Q: The target is a transglycosylase SLT domain-containing protein from Rhodospirillaceae bacterium TMED167: MAPDARQLRELVIKPALSEIELWSPAAEELVLGTAIIESRLSFIKQLGRGPALGLWQIEPDTHRDVYQNFLEYREGLYDQVMSLSAPGQTFEENLTSNMQYGAAICRLC

The starting binder is a nanobody: QVQLQESGGGLVQPGGSLRLSCAASGTIISDNLMGWYRQAPGKERELVASILTRGRPYYAESVEGRFTISRDNVKNTLYLQMNSLKPEDTAMYYCRDQFDSSWGQGTQVTVSS

Modelled complex:
């Protein structure tokens, strides 16, 4: 069953963006809208052969770029993002199945 | 083709030390977000330590202050220095690019009296 948009907003997006201290009404709407457009809240891996992952359909190269070209220069923000990650999952697995982590990465794109 | 080979595990008494190595070919350790994971029998895998491409380390709370991640860019090798080892550190240890979800053989660390 696909997640409800109201629940996604309140239980995933708002807490994740608040944890990294980058919540605003505009950011919340953008992240929610992106999930709806990219996955229609119905799949977490790109349909077809493409590599995009999670409700926000973020490509692996984009995901790596967020770390290498942004988070590496923002130590506090890096720590906040890591606090949302599941400790046994790789970055690829987190992006795919950890919705709060995915919302945070989407916000940083 | 990327190949990562872990070594340096073994049997050690509590309080002892080991240094794990991860020799890489087909990739450059310093260009990637590398980490050490471990998995104890019957438990889920967990990240132990990671190192950013610019060299900043990150540690799981359970190993902070006892383990040190480092790399030697000339030898293209990632290290994990493990001090003050506890029985709870017993696990198979794996070296990985954090964006890669395929796993190799690992190296076994066993801490027992």
């Amino acid at each position: 069953m696909a997640p409800d948009a109201r629940q996604l907003r309140e239980l995933v997006i708002k807490p994740a963006l608040s944890e990294i201290e980058l919540w605003s009404p505009a950011a919340e709407e953008l992240v929610l809208g992106t999930a709806i457009i990219e996955s229609r809240l119905s799949f977490i891996k790109q349909l077809g052969r493409g590599p995009a992952l999670g409700l926000w359909q973020i490509e692996p190269d984009t995901h790596r770029d967020v770390y290498q070209n942004f988070l590496e220069y923002r130590e506090g923000l890096y720590d906040q993002v890591m606090s949302l990650s599941a400790p046994g999952q790789t970055f690829e697995e987190n992006l795919t199945s950890n919705m709060q982590y995915g919302a945070a990465i989407c916000r940083l794109c | 083709q990327v190949q990562l080979q872990e070594s340096g595990g073994g049997l050690v008494q509590p309080g002892g030390s080991l240094r794990l190595s991860c020799a890489a070919s087909g990739t450059i350790i310093s260009d990637n977000l590398m980490g050490w994971y471990r998995q104890a029998p019957g438990k889920e895998r967990e990240l132990v330590a990671s190192i950013l491409t610019r060299g900043r380390p990150y540690y799981a709370e359970s190993v902070e202050g006892r383990f040190t991640i480092s790399r030697d860019n000339v030898k293209n090798t990632l290290y994990l220095q493990m001090n003050s080892l506890k029985p709870e550190d017993t696990a198979m240890y794996y070296c990985r690019d954090q964006f890669d979800s395929s796993w190799g053989q690992g190296t076994q660390v066993t801490v027992s009296s």

Where do they meet?

A: The site spans a helical stretch of the target from H63 to S83 and the region from G88 to E93. It offers aromatic surfaces at Y67, Y78 and F91, acidic groups at E72, E75 and D79, and a positive charge at R64. The binder's CDR1 lies near target Y67, CDR2 along the acidic stretch, and CDR3 by target R64 and F91.

Numbering is sequential along each chain and follows no antibody scheme. All structures and binding effects here are computed predictions, not experimental measurements. Each design is compared with the baseline, the best design so far.

Q: Is the binder substitution Q98->F worth pursuing for binding?

A: No, it is predicted to bind worse. In CDR3, Q98 rests against target F91, and their backbones share a hydrogen bond. With phenylalanine the binder cannot be placed reliably, so the cause is unclear.

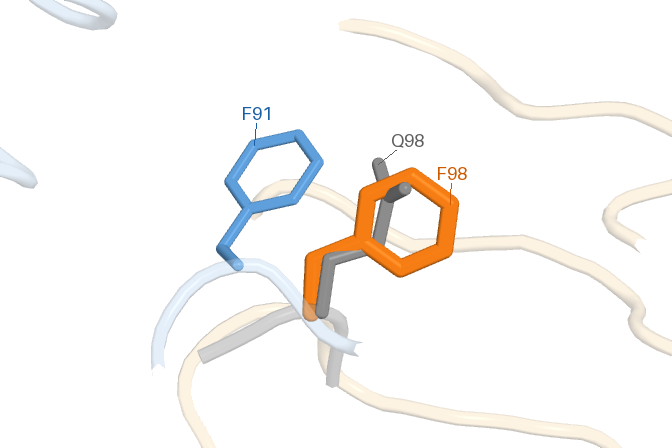
Q98->F near target F91, with the old side chain gray, the new one orange and target residues blue. Only one of the repeated predictions is pictured each time, with dashes for its possible hydrogen bonds; only those that persist from model to model count as bonds in the text.

Q: How does L33->I affect the thermodynamic favourability of binding?

A: It goes up in the prediction, making this the baseline. Leucine at this CDR1 position touches target Y67, while isoleucine reaches both Y67 and F91. Branching closer to the backbone may fit this aromatic surface better. Elsewhere, binder Y37 gains contact with target G88 and Q89, while binder Y58 leaves target Y78 and M82.

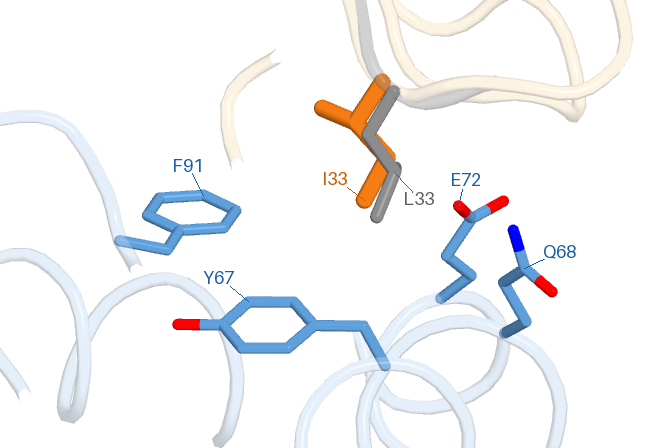
L33->I with target Y67, Q68, E72 and F91.

Q: Does R56->N + Q98->F + D100->S strengthen the binder's hold?

A: No, predicted binding gets weaker. In CDR2, N56 hydrogen-bonds to target E75 but lacks arginine's salt bridge to target D79. Binder F98 still touches target F91 but loses the backbone hydrogen bonds to F91 and E92, and binder S100 loses aspartate's backbone bond to target T90. Any of these losses could contribute.

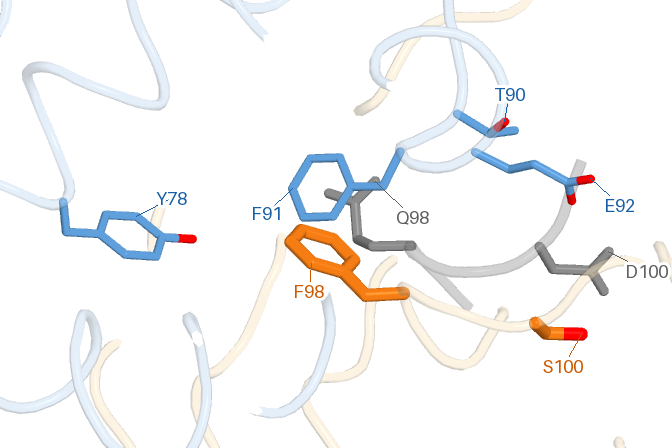
Q98->F and D100->S with target T90, F91 and E92.

Q: True or false: D31->Y + I33->Y + L52->Y binds less tightly than the baseline.

A: True, it is predicted to bind less tightly. Binder Y33 adds hydrogen bonds to target E72 and the Y67 backbone, and binder Y52 keeps leucine's contacts with target E72 and Y78. However, hydrogen bonds disappear between binder positions 31, 32 and 53 and target Q68, R64 and E72, respectively. The added rings together may displace the loops.

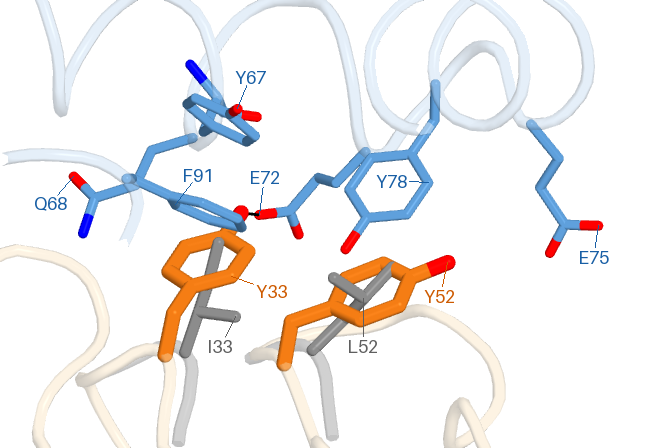
I33->Y and L52->Y with target Y67, E72 and Y78.

Q: Does Y58->R make the binder stickier?

A: Yes, it is modelled as stickier and becomes the baseline. This CDR2 tyrosine has no steady partner, whereas arginine lies against target Y78 and forms a salt bridge with target D79. A long side chain with a positive tip plausibly suits a ring beside an acid. The gain comes even though binder R56 gives up its own bridge to D79.

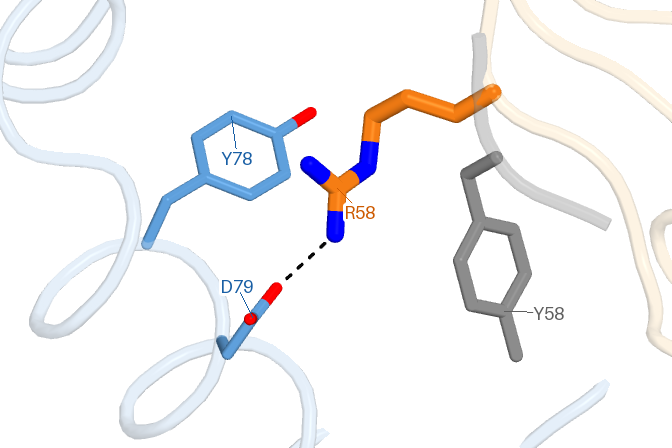
Y58->R with target Y78 and D79.

Q: Does D31->S + Q98->H + F99->Y retain less affinity than the baseline?

A: Yes, far less by prediction. In the baseline, the backbone of binder D31 bonds to target Q68, binder Q98 pairs with the target backbone at F91 and E92, and binder F99 nestles among target H63, R64, Y67 and F91. The new design has no dependable bound arrangement, so which contacts fail is unknown.

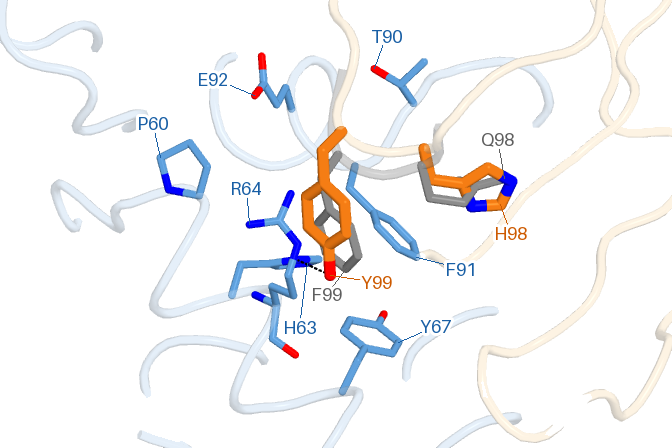
F99->Y and Q98->H with target H63, R64, Y67 and F91.

Q: Is R56->L + D100->V + S101->E worth pursuing?

A: No, it is expected to bind worse. Leucine cannot keep binder R56's salt bridge to target E75. Valine removes a negative charge near target E92 but loses backbone hydrogen bonds to target T90 and E92. Binder E101 then puts a new negative charge beside target E92 and E93, which probably repel it. The bridge from binder D97 to target R64 also goes.

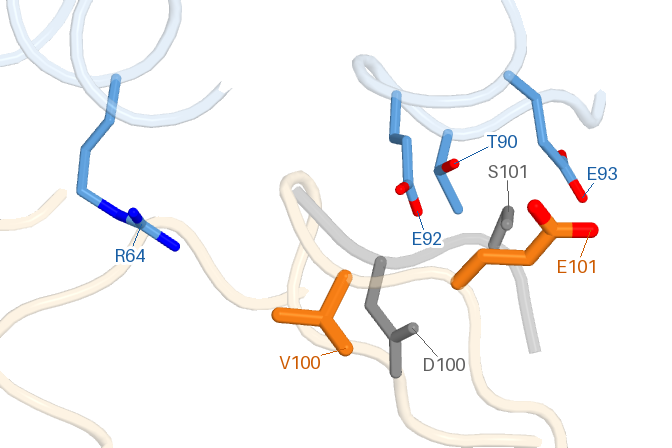
S101->E and D100->V with target R64, T90, E92 and E93.

Q: What does R54->M + D100->Y + S101->Y do to the favourability of binding?

A: Computed favourability goes down. Binder M54 lies against target E72 and Y73 without arginine's hydrogen bond to the E72 backbone. Binder Y100 only grazes target T90 and E92, and binder Y101 touches target E92 and E93 without serine's hydrogen bonds. Extra bulk seems a poor exchange for these polar contacts.

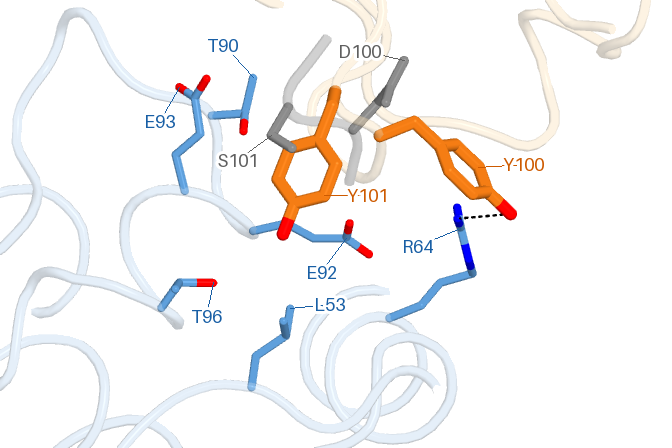
S101->Y and D100->Y with target T90, E92 and E93.

Q: Does F99->Y alone strengthen the hold?

A: No, predicted binding gets much weaker. Tyrosine adds a hydrogen bond to target H63 but loses contact with target Y67. Target R64 also loses its hydrogen bond with binder N32 and its salt bridge with binder D97. In this baseline, accommodating the hydroxyl may disturb the surrounding network.

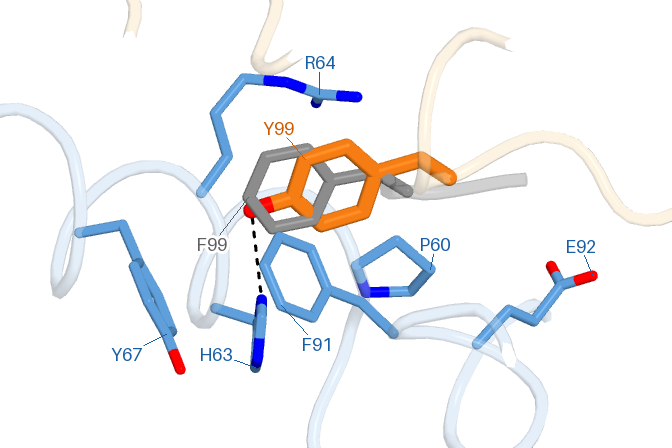
F99->Y with target H63, R64, Y67 and F91.

Q: True or false: N32->T + L52->N + Q98->M binds less tightly than the baseline.

A: False; it is predicted to bind more tightly, and all three substitutions carry forward. Binder T32 preserves the hydrogen bond to target R64, and binder N52 touches target E72 but not Y78. Binder M98 keeps the packing and backbone pairing with target F91, though not the pairing with E92. Meanwhile, binder I33 reaches target Y78 and binder R56 regains its bridge to target D79. The benefit may come through these neighbours, but no single substitution can be credited.

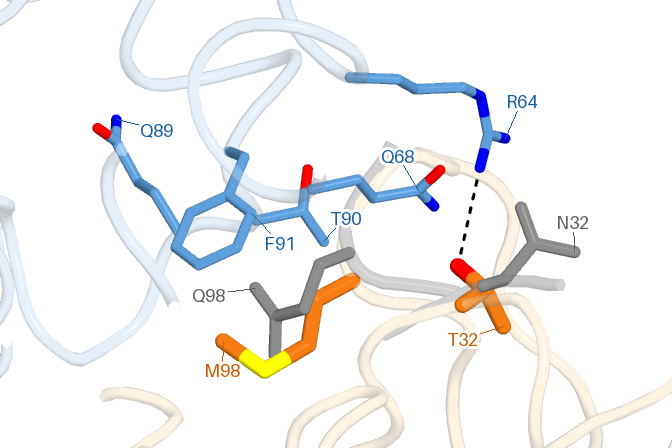
Q98->M and N32->T with target R64, Q68 and F91.

Q: Does I28->T + N52->L + R58->V make the binder stickier?

A: No, it is modelled as less sticky. Binder position 28 has no stable contact either way, and binder L52 recovers contact with target Y78. Valine only brushes Y78, giving up arginine's contact with target M82 and its bridge to target D79. Binder R56 loses D79 too, so leaving that acid unpaired is a plausible cost.

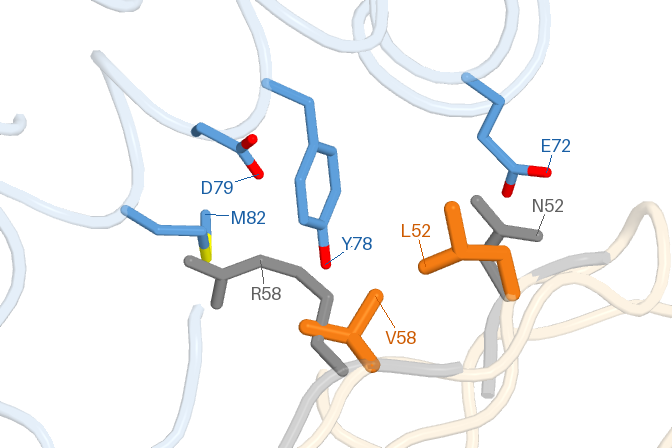
R58->V and N52->L with target E72, Y78, D79 and M82.

Q: Does P57->L retain less affinity than the baseline?

A: No, predicted affinity is about the same, and the baseline stays. Neither residue at this CDR2 position steadily engages the target. Nearby contacts shuffle without evident benefit: binder N52 and R56 meet target Y78, while binder I33 trades Y78 for target E72.

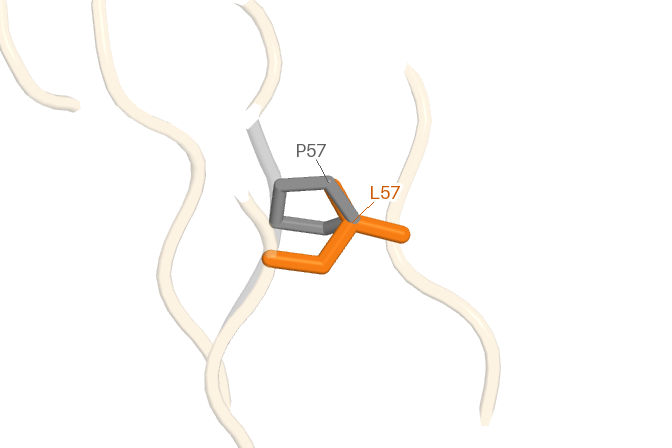
P57->L, with no target residue close enough to be drawn.

Q: Is R54->N + R56->K + F99->Y worth pursuing?

A: No, it is predicted to bind far worse. Binder N54 loses arginine's contact with target Y73, and binder K56 bridges to target E75 but not D79. Binder Y99 keeps target R64 and F91 but loses H63 and Y67, while binder T32 and D97 lose their bonds to R64. This resembles the disruption from F99->Y alone, though the CDR2 substitutions may add to it.

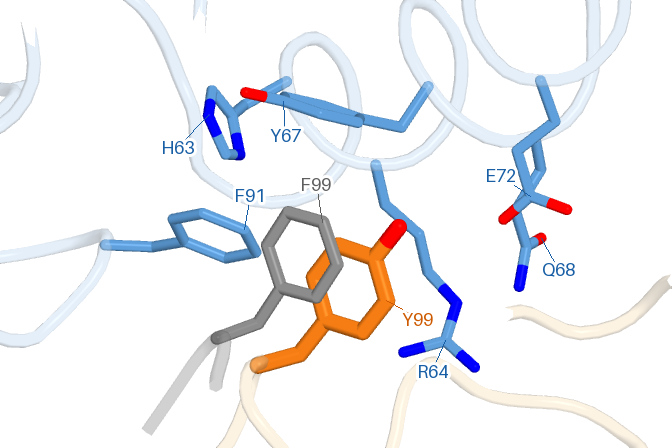
F99->Y with target H63, R64, Y67 and F91.

Q: How does P57->L + F99->Y + D100->E affect the favourability of binding?

A: It goes up in the prediction, and this design becomes the baseline. Binder L57 has no steady target contact, and binder Y99 again keeps only target R64 and F91. Binder E100 loses aspartate's backbone bond to target T90 but also its closeness to the like-charged target E92, which may ease repulsion. Binder N52 and R56 gain target Y78.

These contacts do not really explain the result. Tried singly on earlier baselines, P57->L is neutral and F99->Y is very unfavourable, so the gain can only be assigned to the combination.

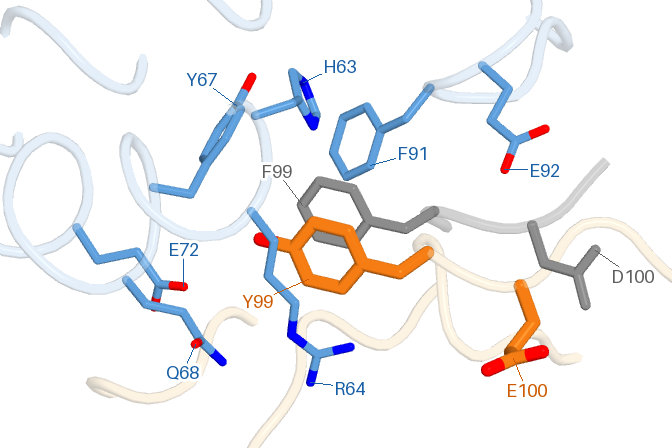
F99->Y and D100->E with target R64, Y67, F91 and E92.

Q: Does R54->Y + R58->Y + Y99->W strengthen the hold?

A: No, computed binding gets much weaker. Binder Y54 keeps contact with target E72 and Y73, and binder W99 reaches target H63 and Y67 as well as R64 and F91. But binder Y58 loses arginine's contacts with target Y78, D79, M82 and S83, and binder framework residue R45 loses its bonds to target G88 and E93. The lost salt bridges may outweigh tryptophan's wider contact, though tryptophan could itself fit poorly.

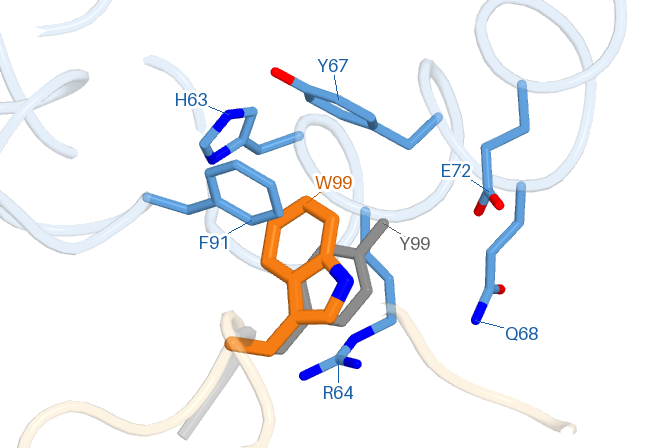
Y99->W with target H63, R64, Y67 and F91.

Q: True or false: D31->H binds less tightly than the baseline.

A: False; predicted binding is roughly equal, and D31 stays. Aspartate's backbone hydrogen-bonds to target Q68, whereas histidine only skims target R64 and Q68. That bond appears to contribute little here.

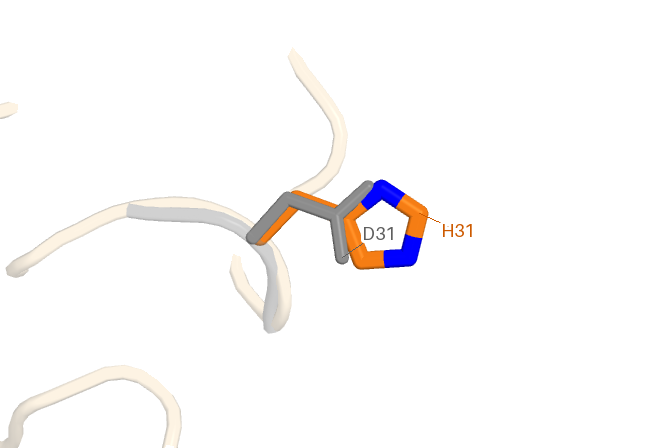
D31->H, with no target residue near enough to be drawn.

Q: Does N52->H + T53->E + Y99->E make the binder stickier?

A: No, it is predicted to be far less sticky. In the baseline, binder N52 touches target E72 and Y78, binder T53 hydrogen-bonds to E72, and binder Y99 rests against target R64 and F91. No trustworthy placement emerges for the new design. An acid beside target E72 and the loss of a ring against target F91 are possible causes.

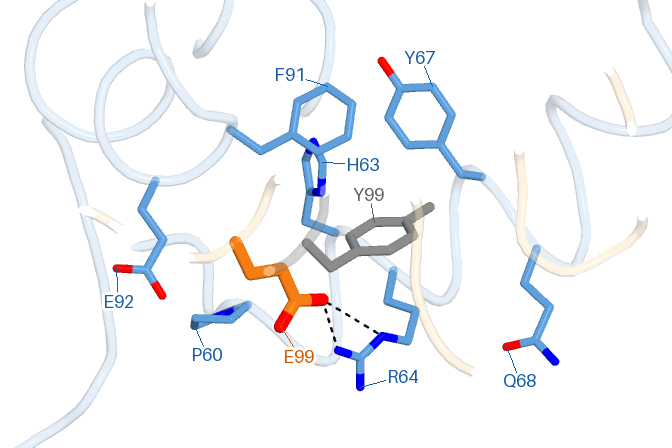
Y99->E with target H63, R64, Y67 and F91.

Q: Which design is best overall?

A: This one, predicted to bind far better than the start: QVQLQESGGGLVQPGGSLRLSCAASGTIISDTIMGWYRQAPGKERELVASINTRGRLRYAESVEGRFTISRDNVKNTLYLQMNSLKPEDTAMYYCRDMYESSWGQGTQVTVSS

It carries N32->T + L33->I + L52->N + P57->L + Y58->R + Q98->M + F99->Y + D100->E, and its interface is modelled with confidence.

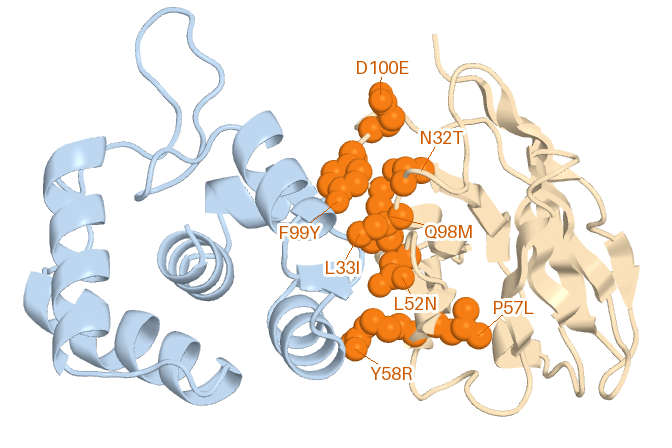
The whole final complex, with the target pale blue, the binder pale orange and side chains that differ from the start as orange spheres.

Q: What does this target want from a binder?

A: The predictions favour positive charge along the target's acidic helical stretch and close packing against its aromatic residues. The clearest evidence comes from single substitutions: arginine at binder position 58, facing target Y78 and D79, and isoleucine at binder position 33, against target Y67 and F91.

Combined substitutions give less direct support for keeping binder R56 beside target E75 and D79, the small hydrogen-bonding T53 beside target E72, and the long R54 against target Y73. In CDR3, the predictions favour a flexible glutamine or methionine at 98 against target F91, and an aromatic ring at 99 against target R64 and F91. Phenylalanine serves there across several baselines, while tyrosine comes out ahead only alongside binder L57 and E100.

They disfavour phenylalanine at binder position 98 and designs that strip the CDR2 arginines, crowd tyrosines into positions 31, 33 and 52, or add acids beside target E72, E92 and E93.